# Reading a Helical Binder Against a Response Regulator, Mutation by Mutation

The target is a response regulator from the Cyanobacteriota/Melainabacteria group; the sequence shown may be one domain of it.

Target sequence: MTTMEIRKVMLVDDDPDILKIGRLSLTGVAHWEVFTASSGNEAIQVAAREAPDVILLDSSMPDMDGVTVLQQLRQAPALANTPIFLTTTRVSEGEDEYYRSKGATGIMAKPFNPFTLPGEIESRLA

Starting binder sequence, a 65-residue minibinder: SEMEELEAYRGLIQAAFLNKQNRLQAIRDEDSEDAKKAKERLMKAQEQLMQMYQNVEKAIEEASQ

Here is the predicted structure of the unmutated complex.
């Protein structure tokens, strides 16, 4: 039985400061290759091109809500089984169940902790 | 080094907080619905950055022991 190997992580958030902080965390602590997108449309294009191993997707962005982005990502065959976590300010069983019913792997709290973010990803995929 | 990375996180968070403070100041007298929404998003982002800052400060304190 093979555990998943993480090499390429995609971070989607409309806030450029969050993208900078997250990139530093994911490259600096975990040494993963990080791809970023600042909009729903960009996320769809980048994910199709790079086929990341894990996607962290902001649940609420101005151009496109997270569920719409999630559903479009799942239409790509290469991403059908890719872990996609919705980052949300609200973490509850009801919220987790809702996003999972839409095709998400799960949810993660926003704001993330830059020191522990890679470990939180790994633990959810263990 | 781990300490250098933690200090880089702190610096990025501080800069992000100040950038959003400057943006709030720039629209402080605007009262349109769009302006109210922008202010809410900026203030919410500052709350999130402060929580993130506190986590990094704790990690720096623990790493220096």

Every structure and every effect on binding described here comes from a structure prediction model, not from a laboratory measurement.

## Candidate 1: K20T + A59L

Binder residue K20 sits on helix 1, where its positive charge forms a salt bridge with D15 and D17 of the target. A59, on helix 2, has no steady contact with the target. The candidate changes both, to threonine and leucine.

Entry note: the K20T + A59L variant is predicted to bind the target less tightly than the starting design, which stays the working design. Neither T20 nor L59 is placed with confidence. Threonine is short and uncharged, so losing the salt bridge probably matters, but the paired mutations can't be separated here.

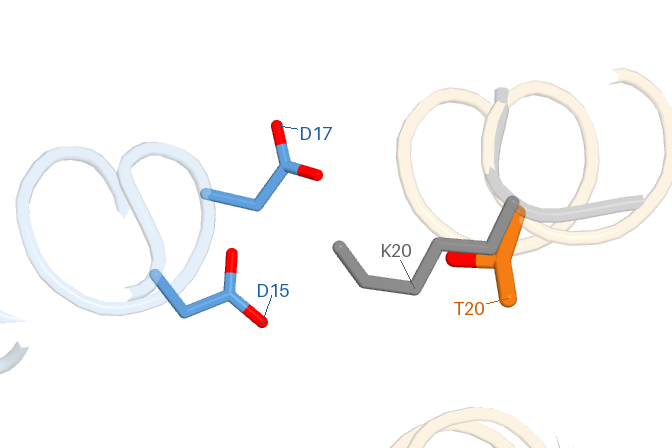
Close-up of K20T laid onto the earlier design's pose, with the old side chain in gray, the new one in orange and target residues D15 and D17 in blue. In every panel, a dashed line is a polar contact in that particular model; some don't hold up in repeat predictions, and the text doesn't count them.

## Candidate 2: Y9V

Y9 is on helix 1 of the binder. Its aromatic ring rests against L24 and S25 on a target helix and P114 in a target loop. Valine is smaller and has no hydroxyl group.

As a result of Y9V, predicted affinity toward the target is gained, and by a large margin. The variant becomes the working design. V9 still touches L24 and P114 but no longer reaches S25. A compact, fully nonpolar side chain may simply suit the leucine and proline better than a tyrosine does, although the contacts alone don't account for so large an effect.

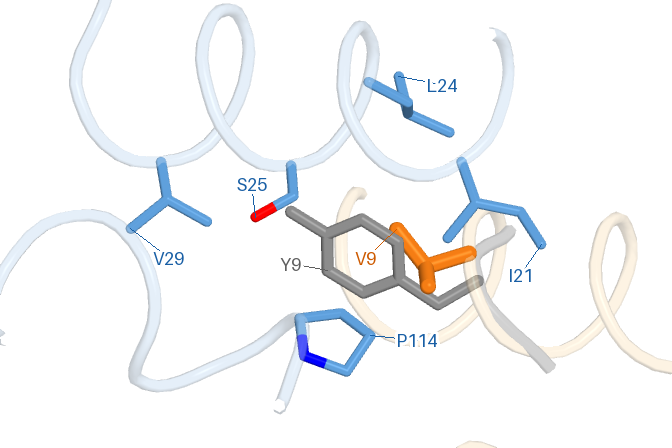
Close-up of Y9V, with target residues I21, L24, S25, V29 and P114 drawn.

## Candidate 3: N55Q

N55 lies on helix 2 of the binder and sits against N113, in a loop of the target. Glutamine keeps the same amide group on a slightly longer side chain.

Quick pass on N55Q: it seems binding-neutral in the prediction, and the working design keeps its asparagine. Q55 makes the same contact with N113. The likely reason is that the polar character is unchanged and the loop tolerates the small increase in length.

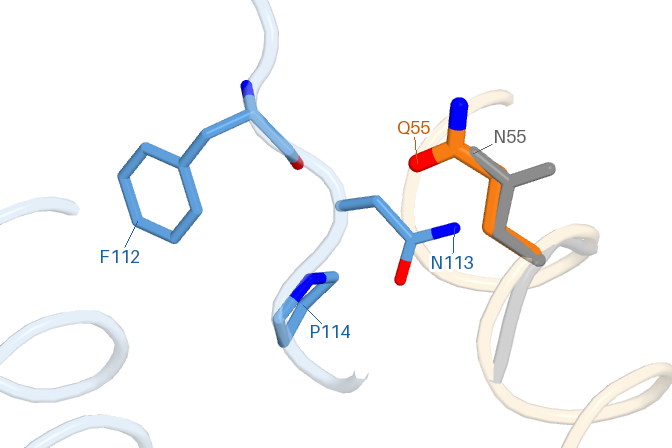
Close-up of N55Q, with target residues F112, N113 and P114 drawn.

## Candidate 4: K20H

This candidate returns to helix 1 and the lysine that faces the target's acidic residues. In the working design, K20 forms a salt bridge with D15 and D17 and also lies against D17. Histidine can form hydrogen bonds, but near neutral pH it is mostly uncharged.

Scored the K20H variant; predicted verdict: detrimental. The lysine stays. H20 keeps a hydrogen bond to D15 and its contact with D17, but the salt bridge is gone. A plausible reading is that a hydrogen bond doesn't make up for a full positive charge beside these aspartates.

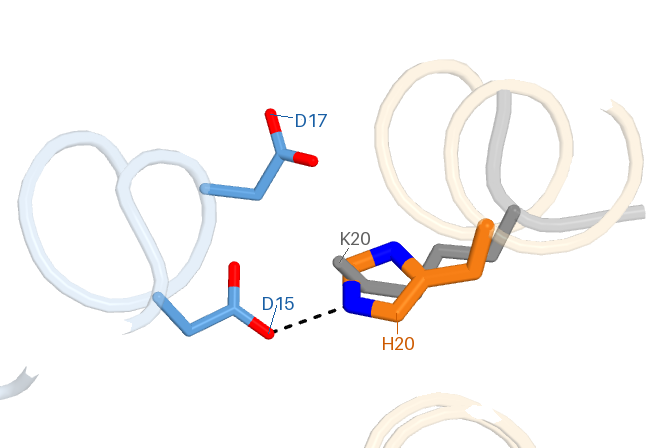
Close-up of K20H, with target residues D15 and D17 drawn.

## Candidate 5: L6V

L6, on helix 1 of the binder, rests against the aromatic ring of F115 in a target loop. Valine is also nonpolar, but a little smaller.

Bearing the L6V substitution, the binder is predicted to bind the target with unchanged strength, and the working design keeps leucine. V6 still meets F115. Elsewhere, the binder's M52 loses its contact with I18 on the target, without a visible penalty. Either aliphatic side chain probably gives F115 the nonpolar neighbor it needs.

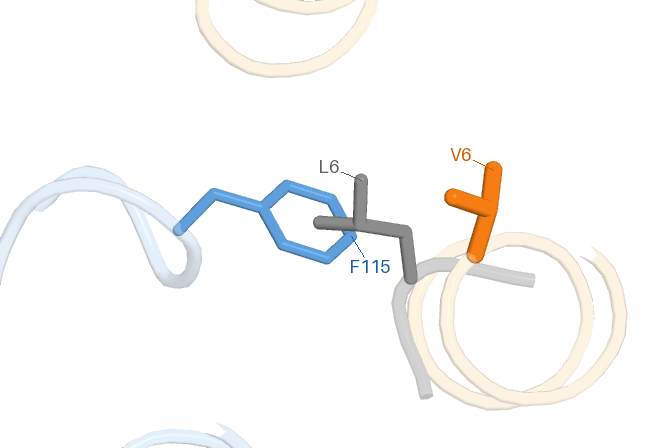
Close-up of L6V, with target residue F115 drawn.

## Candidate 6: I13F

I13 is on helix 1 of the binder and sits against I21 on a target helix, one aliphatic side chain against another. Phenylalanine is still nonpolar, but it is larger and aromatic.

The I13F variant's predicted affinity for the target decreased sharply, so isoleucine remains in the working design. F13 keeps I21 and adds P114, while the binder's Q48 loses its contact with P111. Here an extra contact doesn't mean a better design. The ring may be too bulky for this position, though the contacts can't prove it.

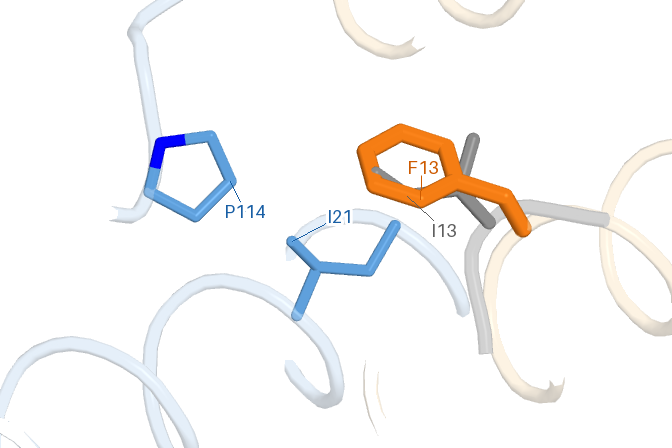
Close-up of I13F, with target residues I21 and P114 drawn.

## Candidate 7: A16H

A16, one of the smallest side chains at the interface, sits on helix 1 of the binder against the target's D17. Histidine brings a much larger, polar ring.

Entry note: the A16H variant is predicted to bind the target far less tightly than the working design, which keeps its alanine. The model doesn't settle on a dependable position for H16. Size is the likeliest problem, since alanine leaves little room for a ring where the helix runs close to the target.

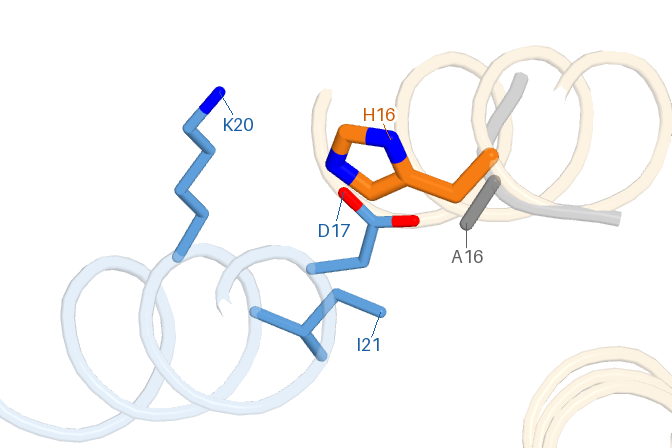
Close-up of A16H, with target residues D17, K20 and I21 drawn.

## Candidate 8: A8G + I13E

Both mutations are on helix 1 of the binder. A8 makes only a marginal contact with the target's L24, while I13 rests against I21. The first change removes a methyl group; the second replaces an aliphatic side chain with a negatively charged one.

As a result of A8G + I13E, predicted affinity toward the target is lost, again by a large margin, and the working design is unchanged. Neither new residue has a reliable placement. A charge facing nonpolar I21 is a reasonable suspect, but this candidate alone can't divide the loss between the two mutations.

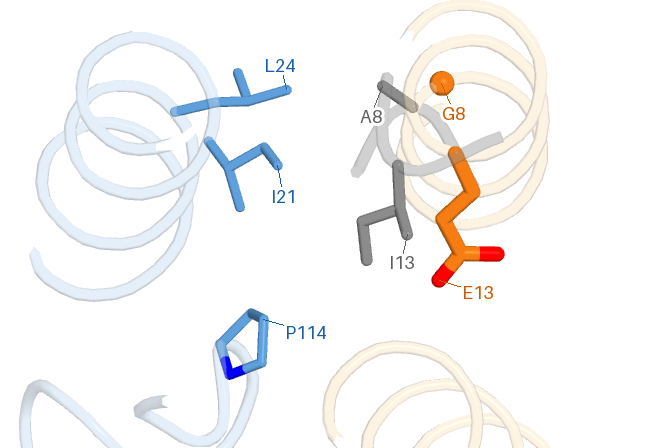
Close-up of I13E and A8G laid onto the earlier design's pose, with target residues I21, L24 and P114 drawn.

## Candidate 9: E5L

E5, near the start of helix 1 of the binder, lies against G28 on a target helix. The surrounding target surface includes L24 and V29, both nonpolar. Leucine swaps the negative charge for an aliphatic side chain.

Quick pass on E5L: it seems to help binding in the prediction, a plain gain. The working design now carries L5 alongside V9. L5 keeps G28 and also reaches L24 and V29. The inference is simple: a nonpolar side chain suits this nonpolar patch better than a charged one.

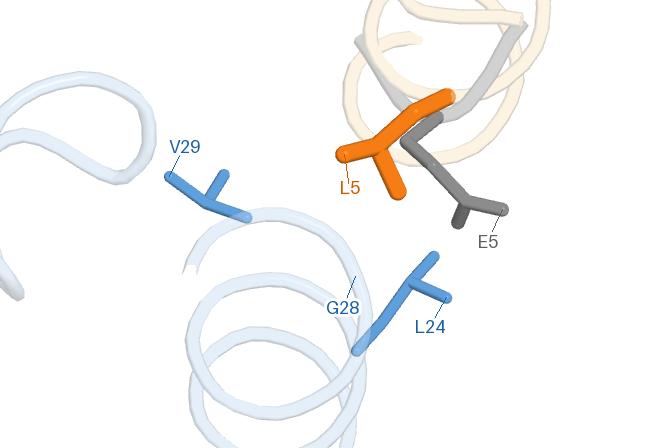
Close-up of E5L, with target residues L24, G28 and V29 drawn.

## Candidate 10: I13R

I13 still sits against the target's I21 in the updated working design. This candidate replaces it with arginine, which is long and positively charged.

Scored the I13R variant; predicted verdict: strongly detrimental. Isoleucine is retained. R13 has no confident position at the interface. Arginine probably pays a cost for bringing its charge to a nonpolar contact, with nothing in the predicted contacts to repay it.

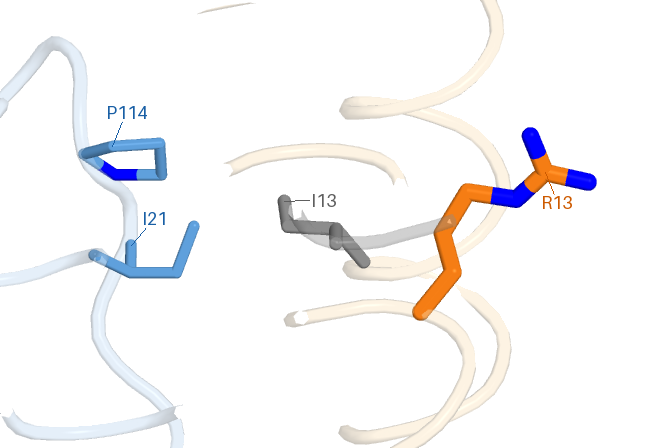
Close-up of I13R, with target residues I21 and P114 drawn.

## Candidate 11: A8D

A8 on helix 1 of the binder only grazes L24 of the target. Aspartate adds a negative charge and a little bulk.

Bearing the A8D substitution, the binder is predicted to bind the target with unchanged strength, and the working design keeps alanine. D8 has the same marginal contact with L24. This position probably lies far enough toward the edge of the interface for a small charged residue to go unpunished.

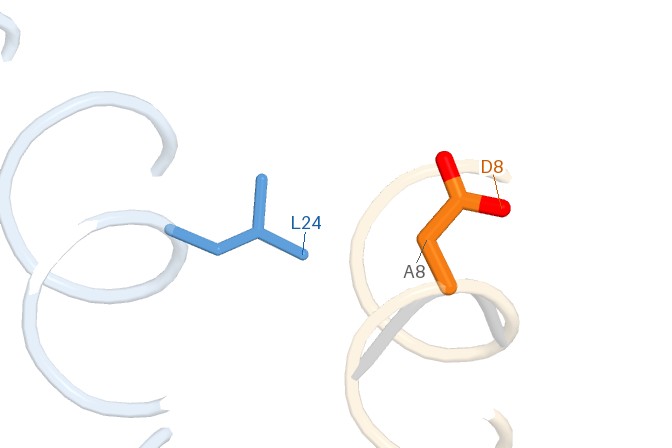
Close-up of A8D, with target residue L24 drawn.

## Candidate 12: K20Y

The binder's K20 again forms its salt bridge with the target's D15 and D17. Tyrosine offers a hydroxyl group and an aromatic ring, but no positive charge.

The K20Y variant's predicted affinity for the target decreased by a large margin, and the lysine stays. Y20 hydrogen-bonds to D15 and lies against it, while the binder's N19 gains a hydrogen bond to D17. The binder's R41 loses its contact with P62. The new hydrogen bonds evidently don't compensate in the model, most likely because the charge pairing is missing.

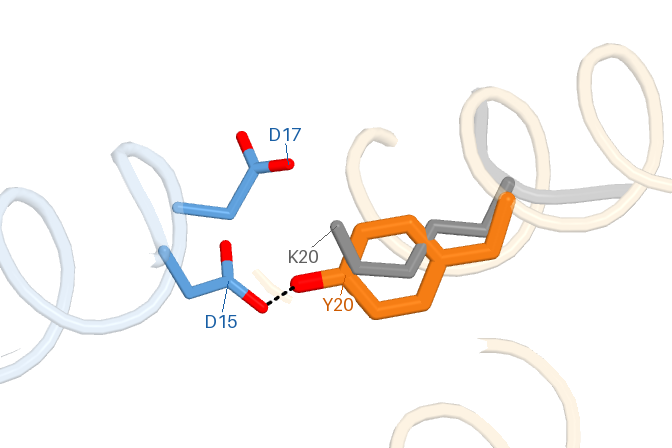
Close-up of K20Y, with target residues D15 and D17 drawn.

## Candidate 13: L12I + I13E

These neighbors sit on helix 1 of the binder. L12 touches K20, I21 and L24 of the target, and I13 touches I21. The first mutation only reshapes an aliphatic side chain; the second introduces a negative charge.

Entry note: the L12I + I13E variant is predicted to bind the target far less tightly than the working design, which is kept. The model places neither I12 nor E13 with confidence. The buried charge is the more likely culprit on chemical grounds, but L12I is never tested by itself, so its share is unknown.

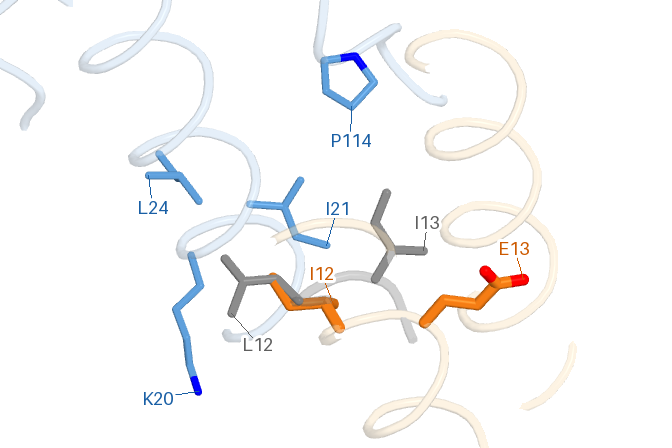
Close-up of L12I and I13E laid onto the earlier design's pose, with target residues K20, I21, L24 and P114 drawn.

## Candidate 14: A16Y

A16 on helix 1 of the binder sits against the target's D17. Tyrosine is far larger, with an aromatic ring and a hydroxyl group.

As a result of A16Y, predicted affinity toward the target is lost, and the working design keeps alanine. Y16 now touches D17, K20 and I21 of the target, and the binder's own K20 gains a contact with D17. In exchange, the binder's L12 gives up the target's K20 and L24. The large ring may be displacing good neighboring contacts.

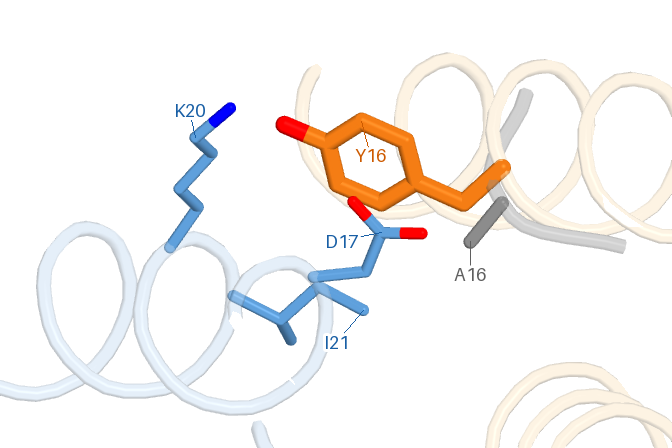
Close-up of A16Y, with target residues D17, K20 and I21 drawn.

## Candidate 15: K20Q

The binder's K20 is replaced by glutamine, which is fairly long and polar but neutral. The lysine's salt bridge with the target's D15 and D17 is what is at stake.

Quick pass on K20Q: it seems to hurt binding badly in the prediction, so lysine remains. Q20 keeps only a hydrogen bond to D15. Polarity without charge again appears to be a poor substitute beside these acidic residues.

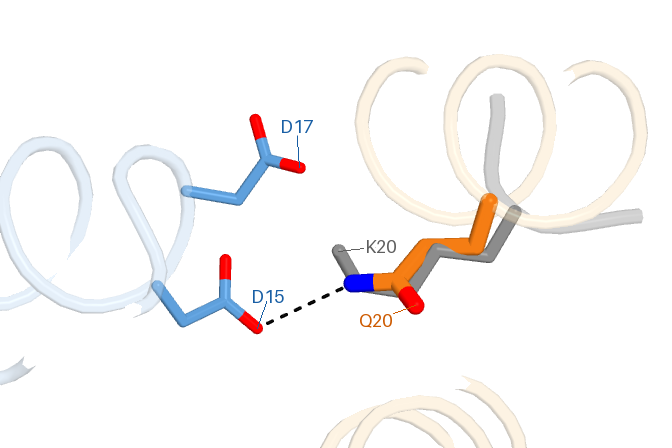
Close-up of K20Q, with target residues D15 and D17 drawn.

## Candidate 16: V9L + Q48D

V9 on helix 1 of the binder touches the target's L24 and P114. Q48 on helix 2 lies against K110 and P111 in a target loop. Leucine is a larger aliphatic residue than valine; aspartate is shorter than glutamine and negatively charged.

Scored the V9L + Q48D variant; predicted verdict: beneficial, a plain gain. It becomes the working design. L9 touches the same L24 and P114, while D48 keeps P111 but loses K110. Leucine's extra nonpolar surface may help, but the contacts don't explain the gain, and the two mutations can't be credited separately.

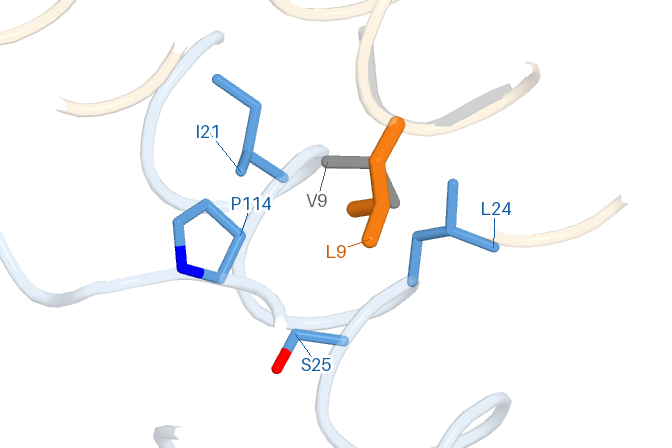
Close-up of V9L, with target residues I21, L24, S25 and P114 drawn.

## The design that emerges

The best design overall is this last one, which carries E5L, Y9L and Q48D relative to the start. It is predicted to bind far better than the starting design, with a confidently modelled interface.

Final binder sequence: SEMELLEALRGLIQAAFLNKQNRLQAIRDEDSEDAKKAKERLMKAQEDLMQMYQNVEKAIEEASQ

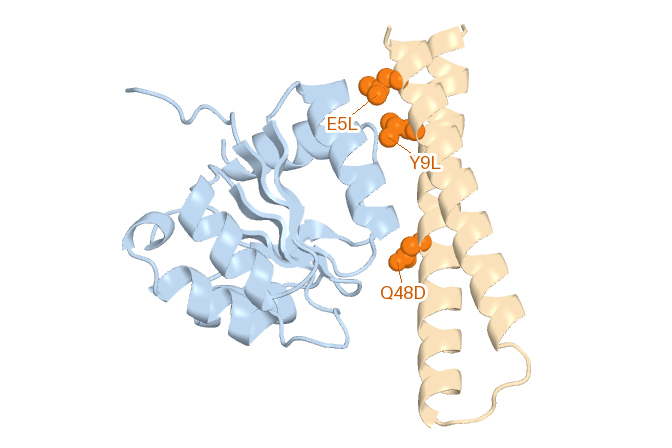
The whole final complex, with the target in pale blue, the binder in pale orange and the side chains that differ from the start as orange spheres.

## What this target wants from a binder

The predictions favor a helix 1 with a nonpolar face and a positive charge farther along. At binder position 5, leucine is preferred to glutamate beside L24, G28 and V29 of the target. At position 9, an aliphatic residue is favored over tyrosine; valine gives a large gain, while leucine's further benefit is tied to Q48D. Position 6 accepts leucine or valine against F115.

Position 13 favors isoleucine against the target's I21. Phenylalanine and arginine each fail on their own, and glutamate fails in both of its pairings, so bulky aromatic and charged side chains are best avoided. Position 16 favors small alanine over histidine or tyrosine. Position 20 calls for lysine facing D15 and D17: histidine, tyrosine and glutamine all weaken predicted binding, as does threonine when paired with A59L. Position 8 is more forgiving, at least of aspartate.

On helix 2, position 55 tolerates asparagine or glutamine beside N113. M52 sits among I18, I21, P111, F112 and P114, and R41 forms a salt bridge with D14; both look useful, but neither was varied. The broader lesson is to match the chemistry of each patch, and not to assume that a larger side chain or an added contact will improve binding.